The target is an (S)-ureidoglycine aminohydrolase cupin domain-containing protein from Gammaproteobacteria.

Target sequence: MNIEKLIDVNQQNAEKEVYLPDQEKIASGNPEQGIWNVFSSKDEKFNAGIWDSQAGKWQVSYSEDEYCVILEGGSIIHDKDGNTKTVKAGDHFMVPAGFSGDWEVPNYCKKSM

Starting minibinder sequence: DEELERLLAEAEEMKRNGADVEELFEALYRIARYAATRSGATVFRYLRRIRRLLSPDELERYREFARAQ

Folding the sequences together gives this model.
């Protein structure tokens, strides 16, 4: 396979799709999100791309594992027990399947996932 | 995600049955809103499926629809 088959995971390599979480799941703000799906494996089990969100806080309930690399801004992730994790540009972490809580974006967040 | 697969199957059936395009787009957008509360992987899977379901022209119209919501 030639090096030309490598795919940069960046916004230029996908169309932006825009959406909001269900209104009933939004705790605050108007977290309009963008997603750029840059790569999907043939069996569709592996995907890579870019995601961003405007300021807000909304409920999440993960059914799949997600590897996250924060590229810009940051987020505050809340569990159901009131504990938090703050992440910022340069951080990378896993959200394991079964995690439930709130995802908060204080100003802006962009991540690769 | 079993609920995502159920919702997508319903939308695919709507298209096979000749549903009005606006009704189809509303159904697809509700799936996006659901997926956004699950994970990025769930949103990616949703996007992959709608890209196979919709023609290129329909997909561009759907993007305009989604931006207007």
């Amino acid at each position: 396979m030639n090096i030309e088959k490598l795919i940069d995971v960046n916004q230029q390599n996908a169309e932006k799709e825009v959406y909001l979480p269900d209104q009933e799941k939004i705790a605050s703000g108007n977290p309009e999100q963008g997603i750029w799906n840059v790569f999907s494996s043939k069996d569709e089990k592996f995907n890579a791309g870019i995601w961003d969100s405007q300021a807000g806080k909304w409920q999440v309930s993960y059914s799949e594992d997600e590897y996250c690399v924060i590229l810009e801004g940051g987020s505050i992730i809340h569990d159901k027990d009131g504990n938090t994790k703050t992440v910022k540009a340069g951080d990378h972490f896993m959200v394991p399947a079964g995690f439930s809580g709130d995802w908060e974006v204080p100003n802006y967040c962009k991540k690769s996932m | 995600d079993e609920e995502l697969e159920r919702l997508l199957a319903e939308a695919e059936e709507m298209k096979r049955n000749g549903a009005d395009v606006e009704e189809l787009f509303e159904a697809l957008y509700r799936i996006a809103r659901y997926a956004a509360t699950r994970s990025g992987a769930t949103v990616f899977r949703y996007l992959r499926r709608i890209r196979r379901l919709l023609s290129p022209d329909e997909l561009e119209r759907y993007r305009e629809f989604a931006r207007a919501q």

All structures here are computer models, and all effects on binding are predicted from them rather than measured.

After G40F, the binder is predicted to hold the target more loosely than the starting design, which remains the reference. The glycine, in binder helix 3, makes a backbone hydrogen bond to target E66. Phenylalanine keeps it and adds packing against target I35, G49, W51, E66 and M113, but binder F44 loses touch with I35 and M113. The new ring seems to compete for a surface already in use.

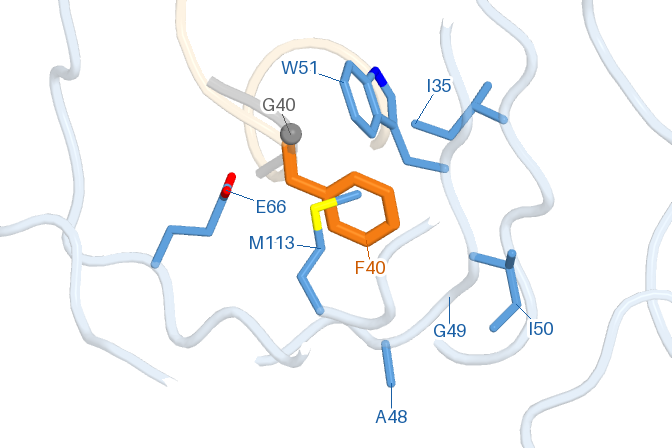
G40F, with the old side chain gray, the new one orange, and target residues including I35, W51, E66 and M113 blue. Each close-up shows one of several predicted models, with close polar atoms joined by dashes; the text counts only contacts that most of the models share.

As for T42N, the mutant is expected to bind far worse. The helix 3 threonine only grazes target S63 and E64, yet with asparagine the binder cannot be placed reliably. Such slight contacts do not explain the loss.

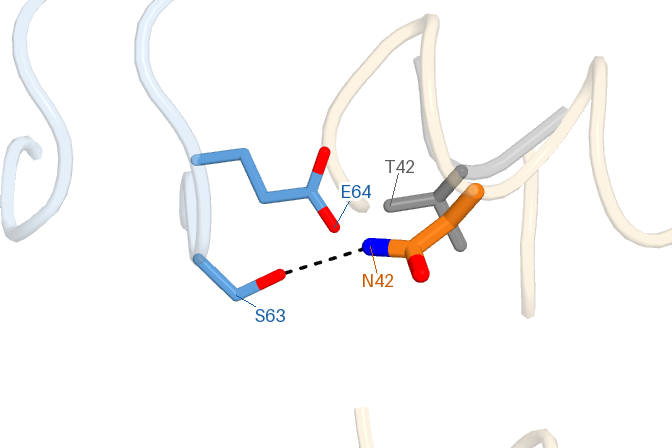
T42N beside target S63 and E64.

In a word, the prediction for V43I is better. Both side chains rest against target Y19 and I35, and isoleucine's extra carbon probably fills this hydrophobic patch more fully. Binder A32 also gains contact with target Y19, and binder T42 a hydrogen bond to target E64. This mutant becomes the reference.

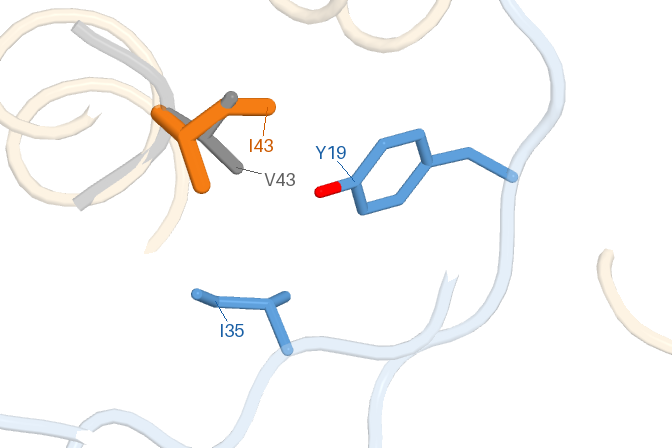
V43I beside target Y19 and I35.

As a result of A66V, predicted affinity decreases. Either residue at this helix 4 position merely brushes target V18, so the cost may be indirect: hydrogen bonds disappear between binder Y29 and the target L20 backbone, and between binder T42 and target E64.

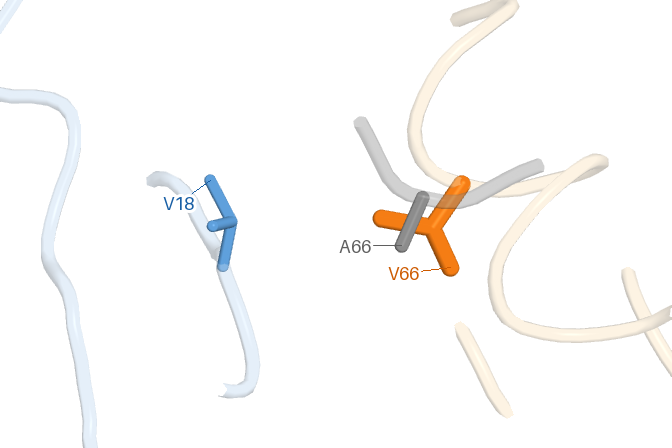
A66V beside target V18.

After L47F, the modelled binder holds on about as tightly as the reference. The helix 3 leucine lies against target E17 and I35, and phenylalanine reaches Y19 as well. Losses elsewhere, including binder A32's contact with that tyrosine, may cancel the gain. Leucine stays.

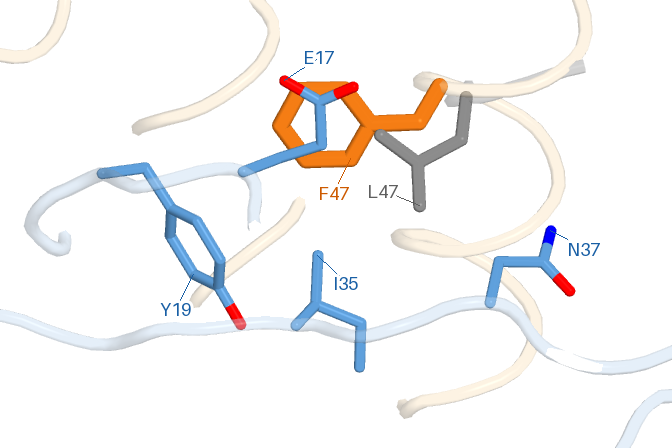
L47F among target E17, Y19, I35 and N37.

With R38S/R51T, the binder ends up binding far worse in the model. In the loop before helix 3, serine preserves arginine's hydrogen bond to the target S61 backbone but not its other contacts with that residue. Threonine at binder position 51 gives up a salt bridge to target E17. Either loss could contribute.

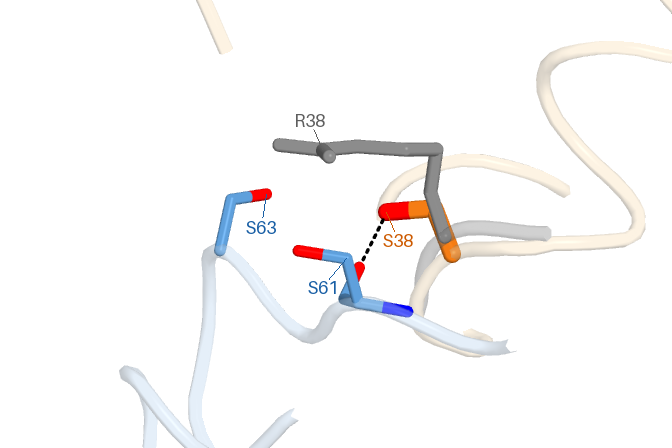
R38S beside target S61 and S63.

The prediction for I43Y is, in short, far worse. Isoleucine fits against target Y19 and I35, whereas the tyrosine mutant yields no trustworthy bound structure. A large, rigid ring may not fit there.

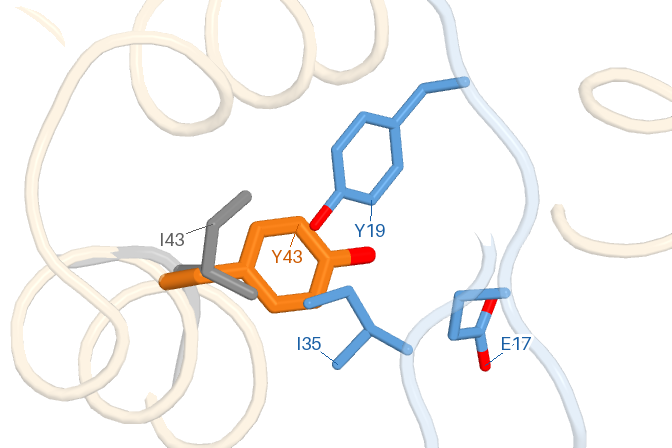
I43Y near target E17, Y19 and I35.

As a result of T42E/F44M, computed affinity falls. Methionine touches the same target residues as phenylalanine. Glutamate gains a hydrogen bond to target S63, but puts a negative charge beside target E64, formerly the threonine's hydrogen-bond partner. Repulsion is a plausible cause, though the two changes are not separated.

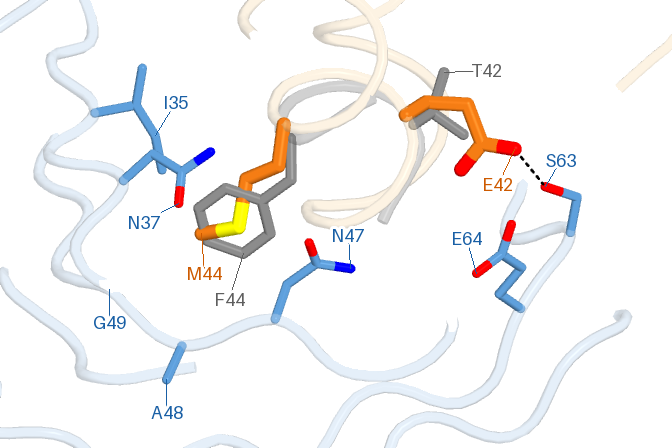
T42E/F44M with target residues including I35, N47, S63 and E64.

After I43F, the binder is expected to hold on far more loosely than the reference. No dependable placement emerges to show what replaces isoleucine's contacts with target Y19 and I35. Since phenylalanine and tyrosine fare alike, aromatic bulk is a likelier problem than tyrosine's hydroxyl.

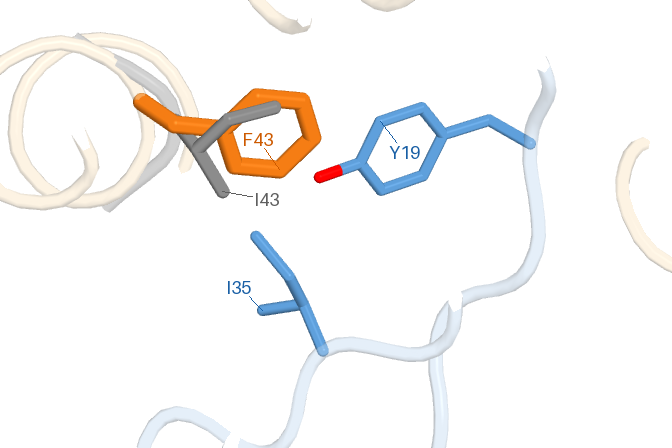
I43F beside target Y19 and I35.

As for I43V/F44M, predicted binding is worse. Valine still meets target Y19 and I35, while methionine keeps phenylalanine's partners and adds target A48 and a backbone hydrogen bond to target N37. Reversing the favorable V43I probably costs something, but methionine's share is unknown.

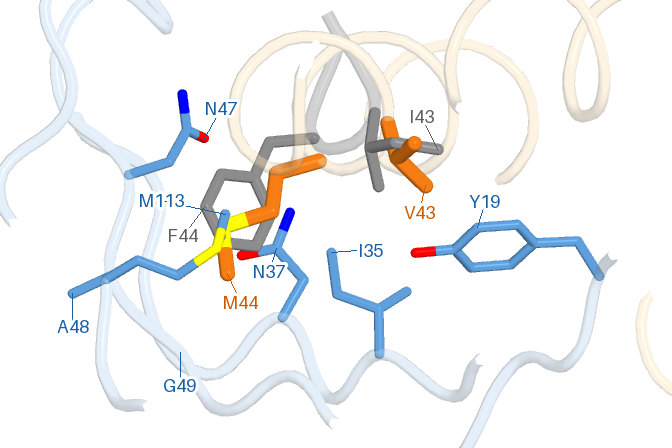
I43V/F44M with target residues including Y19, I35, N37 and M113.

Summed up in a word, the forecast for A41S/F44M is better. In helix 3, alanine's contact with target E64 gives way to a serine hydrogen bond with target N47. Methionine retains target I35, N37 and N47, gains A48, and leaves G49 and M113. The hydroxyl suits an asparagine partner and may explain the gain, but neither change is tested alone. Both enter the reference.

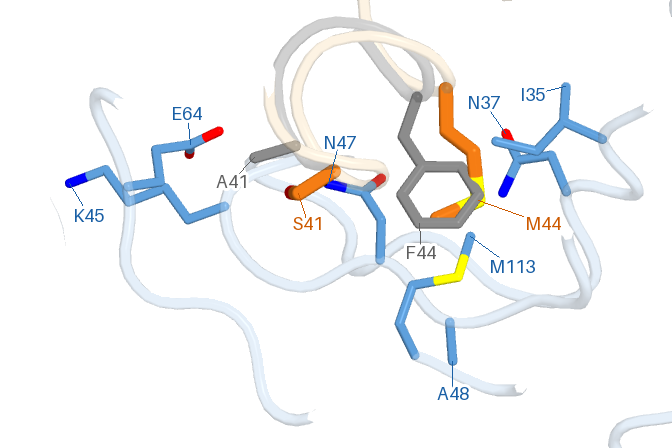
A41S/F44M with target residues including I35, N37, N47 and E64.

As a result of R51V, predicted affinity drops sharply. The helix 3 arginine forms a salt bridge with target E17 and a hydrogen bond with target N37, while short, uncharged valine scarcely reaches E17. Binder S41 also loses its bond to target N47. This single change suggests that position 51 needs arginine's reach and charge.

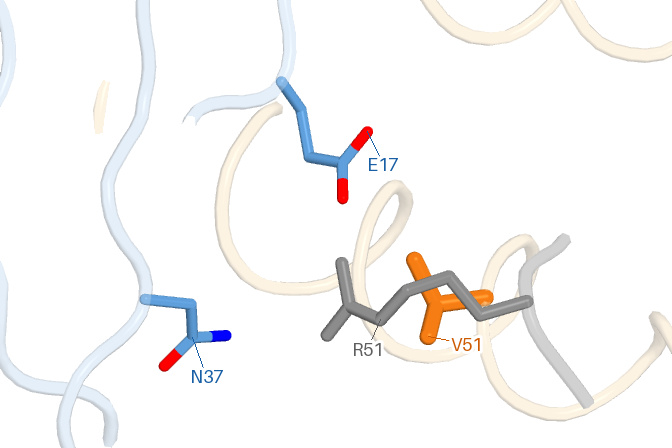
R51V beside target E17 and N37.

After S39E, the modelled grip is far looser than that of the reference. The loop serine touches target Y62 and hydrogen-bonds to target E64. Glutamate adds bonds to target S63 but brings like charge close to E64, and binder T42 loses its bonds to that residue too. Repulsion and lost bonds apparently outweigh the additions.

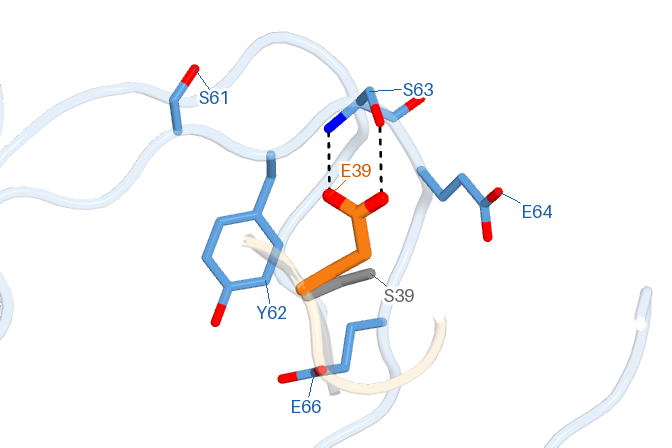
S39E among target S61, Y62, S63, E64 and E66.

As for Y34R, the binder is predicted to bind better. The helix 2 tyrosine hardly meets target D22, whereas arginine lies against it and forms a salt bridge. Binder R33 loses its own bridge to D22, so position 34 may simply be better placed to pair with this acid. The change joins the reference.

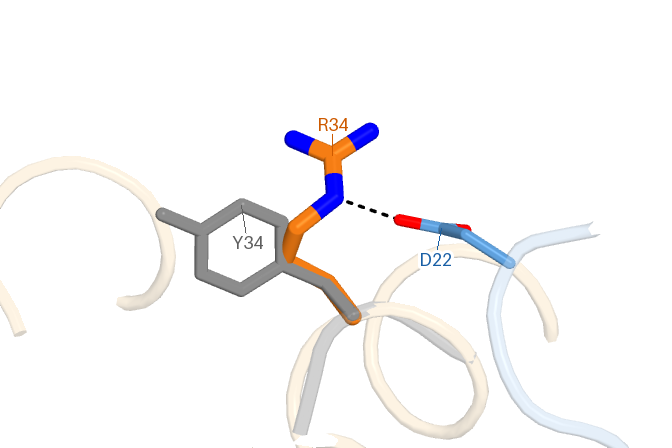
Y34R beside target D22.

In a word, the computed result for T37W/M44S is worse. At the end of helix 2, tryptophan keeps threonine's contacts with target K25 and Q59 and spreads onto V60 and S61. Serine gives up methionine's contacts with target I35 and A48. Lost hydrophobic packing could be responsible, as could binder R33's reduced contact with target P21 and D22.

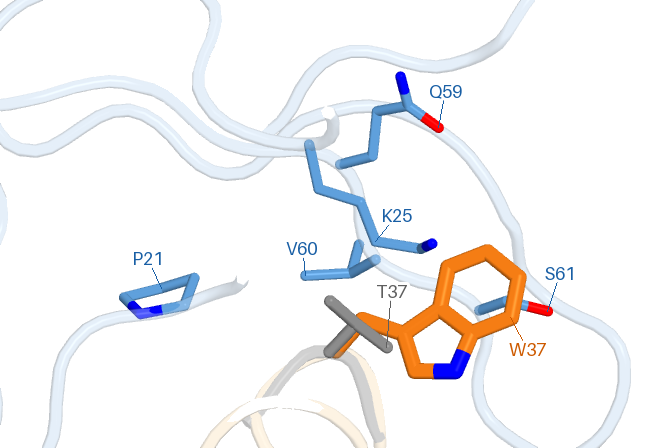
T37W among target P21, K25, Q59, V60 and S61.

With M44L/R51N, expected affinity decreases greatly. Leucine covers methionine's partners plus target G49 and M113, but asparagine forfeits arginine's salt bridge to target E17 and hydrogen bond to target N37. The resemblance to R51V points toward the missing arginine, although leucine may contribute.

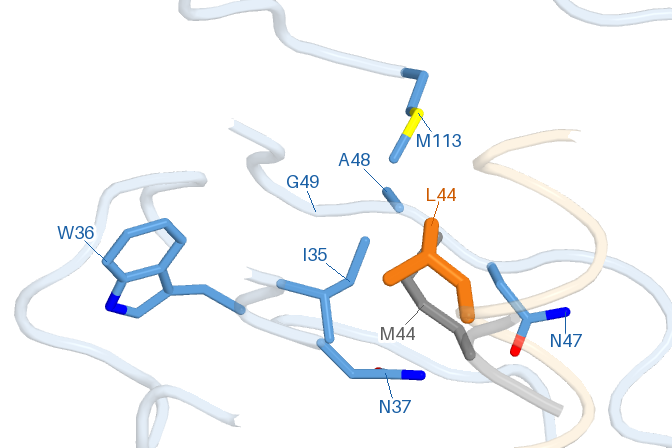
M44L with target residues including I35, N37, N47 and M113.

After R38F/R52S, the binder is predicted to hold on more loosely than the reference. Binder position 38 only skims target S61 and Y62 with either side chain, while serine in helix 3 removes a salt bridge to target E44. That loss is a reasonable suspect, but binder R34, S41 and R51 also lose polar contacts.

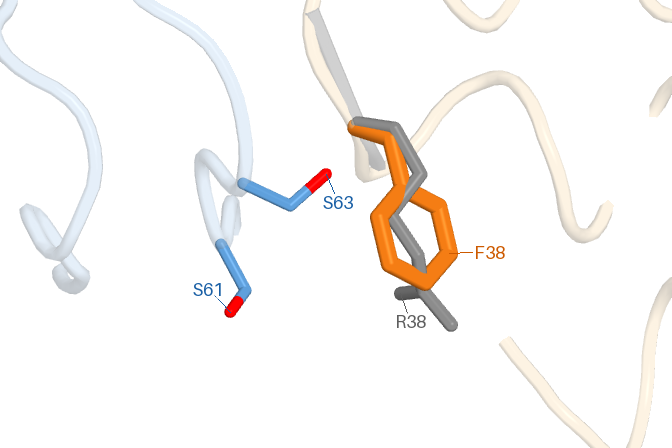
R38F beside target S61 and S63.

As for S39M, modelled binding ends up worse. Methionine keeps contact with target Y62 and reaches the hydrophobic W51, W58, V60 and W103, but sacrifices serine's hydrogen bond to target E64. Binder I43 also parts from target I35, suggesting that the larger side chain disturbs the seating of helix 3.

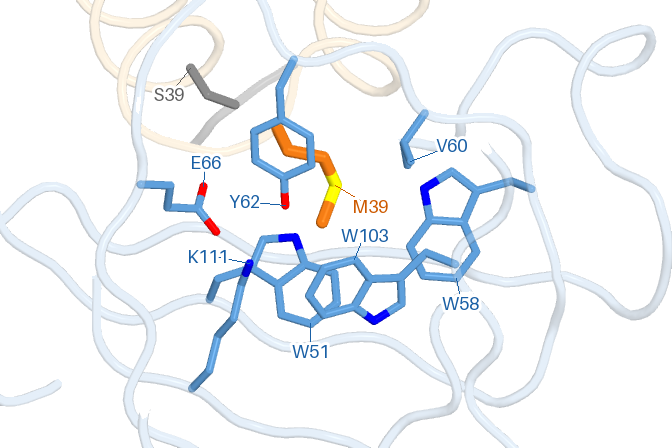
S39M with target residues including W51, W58, V60, Y62 and W103.

Put briefly, the prediction for G40M/R48N is worse. Methionine retains glycine's backbone bond to target E66 and adds contacts that include target I35, W51 and M113. Asparagine trades arginine's salt bridge with target E44 for hydrogen bonds to target N37, S40 and E44. Crowding, as suspected for G40F, or the lost charge could account for the result.

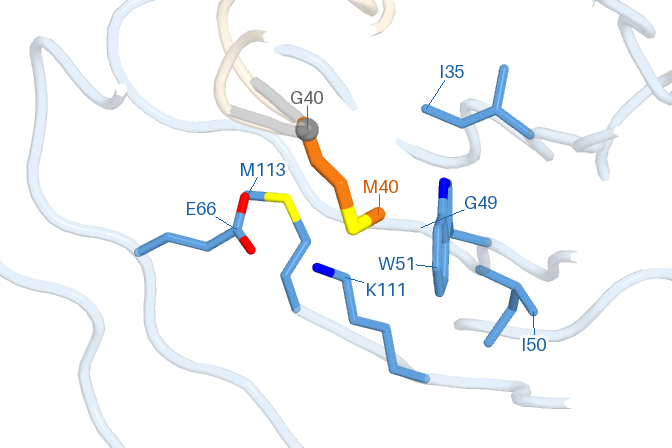
G40M with target residues including I35, W51, E66, K111 and M113.

The best design overall carries Y34R/A41S/V43I/F44M. Its interface is modelled with confidence, and it is predicted to bind far better than the starting design.

Final sequence: DEELERLLAEAEEMKRNGADVEELFEALYRIARRAATRSGSTIMRYLRRIRRLLSPDELERYREFARAQ

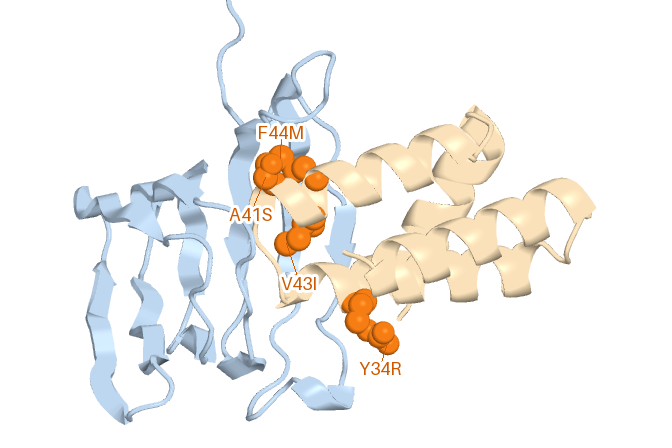
The final complex, with the target pale blue, the binder pale orange, and side chains that differ from the start as orange spheres.

The predictions favor a binder whose helix 3 offers moderately sized hydrophobic side chains, with positive charges around them. Binder position 43 does best with isoleucine against target Y19 and I35. Methionine at 44 works in combination with serine at 41, which hydrogen-bonds to target N47. Arginines answer the target's acids: the clearest cases are binder R51 with target E17 and binder R34 with target D22, while support for binder R48 and R52 at target E44 comes only from paired changes.

The predictions also favor keeping binder S39, G40 and T42, small residues that hydrogen-bond to target E64 or E66. They argue against aromatic rings at 43, bulk at 39 or 40, acidic side chains near target E64, and removal of binder R51. On this surface, a side chain that touches more of the target often brings no predicted gain when existing contacts are lost along the way.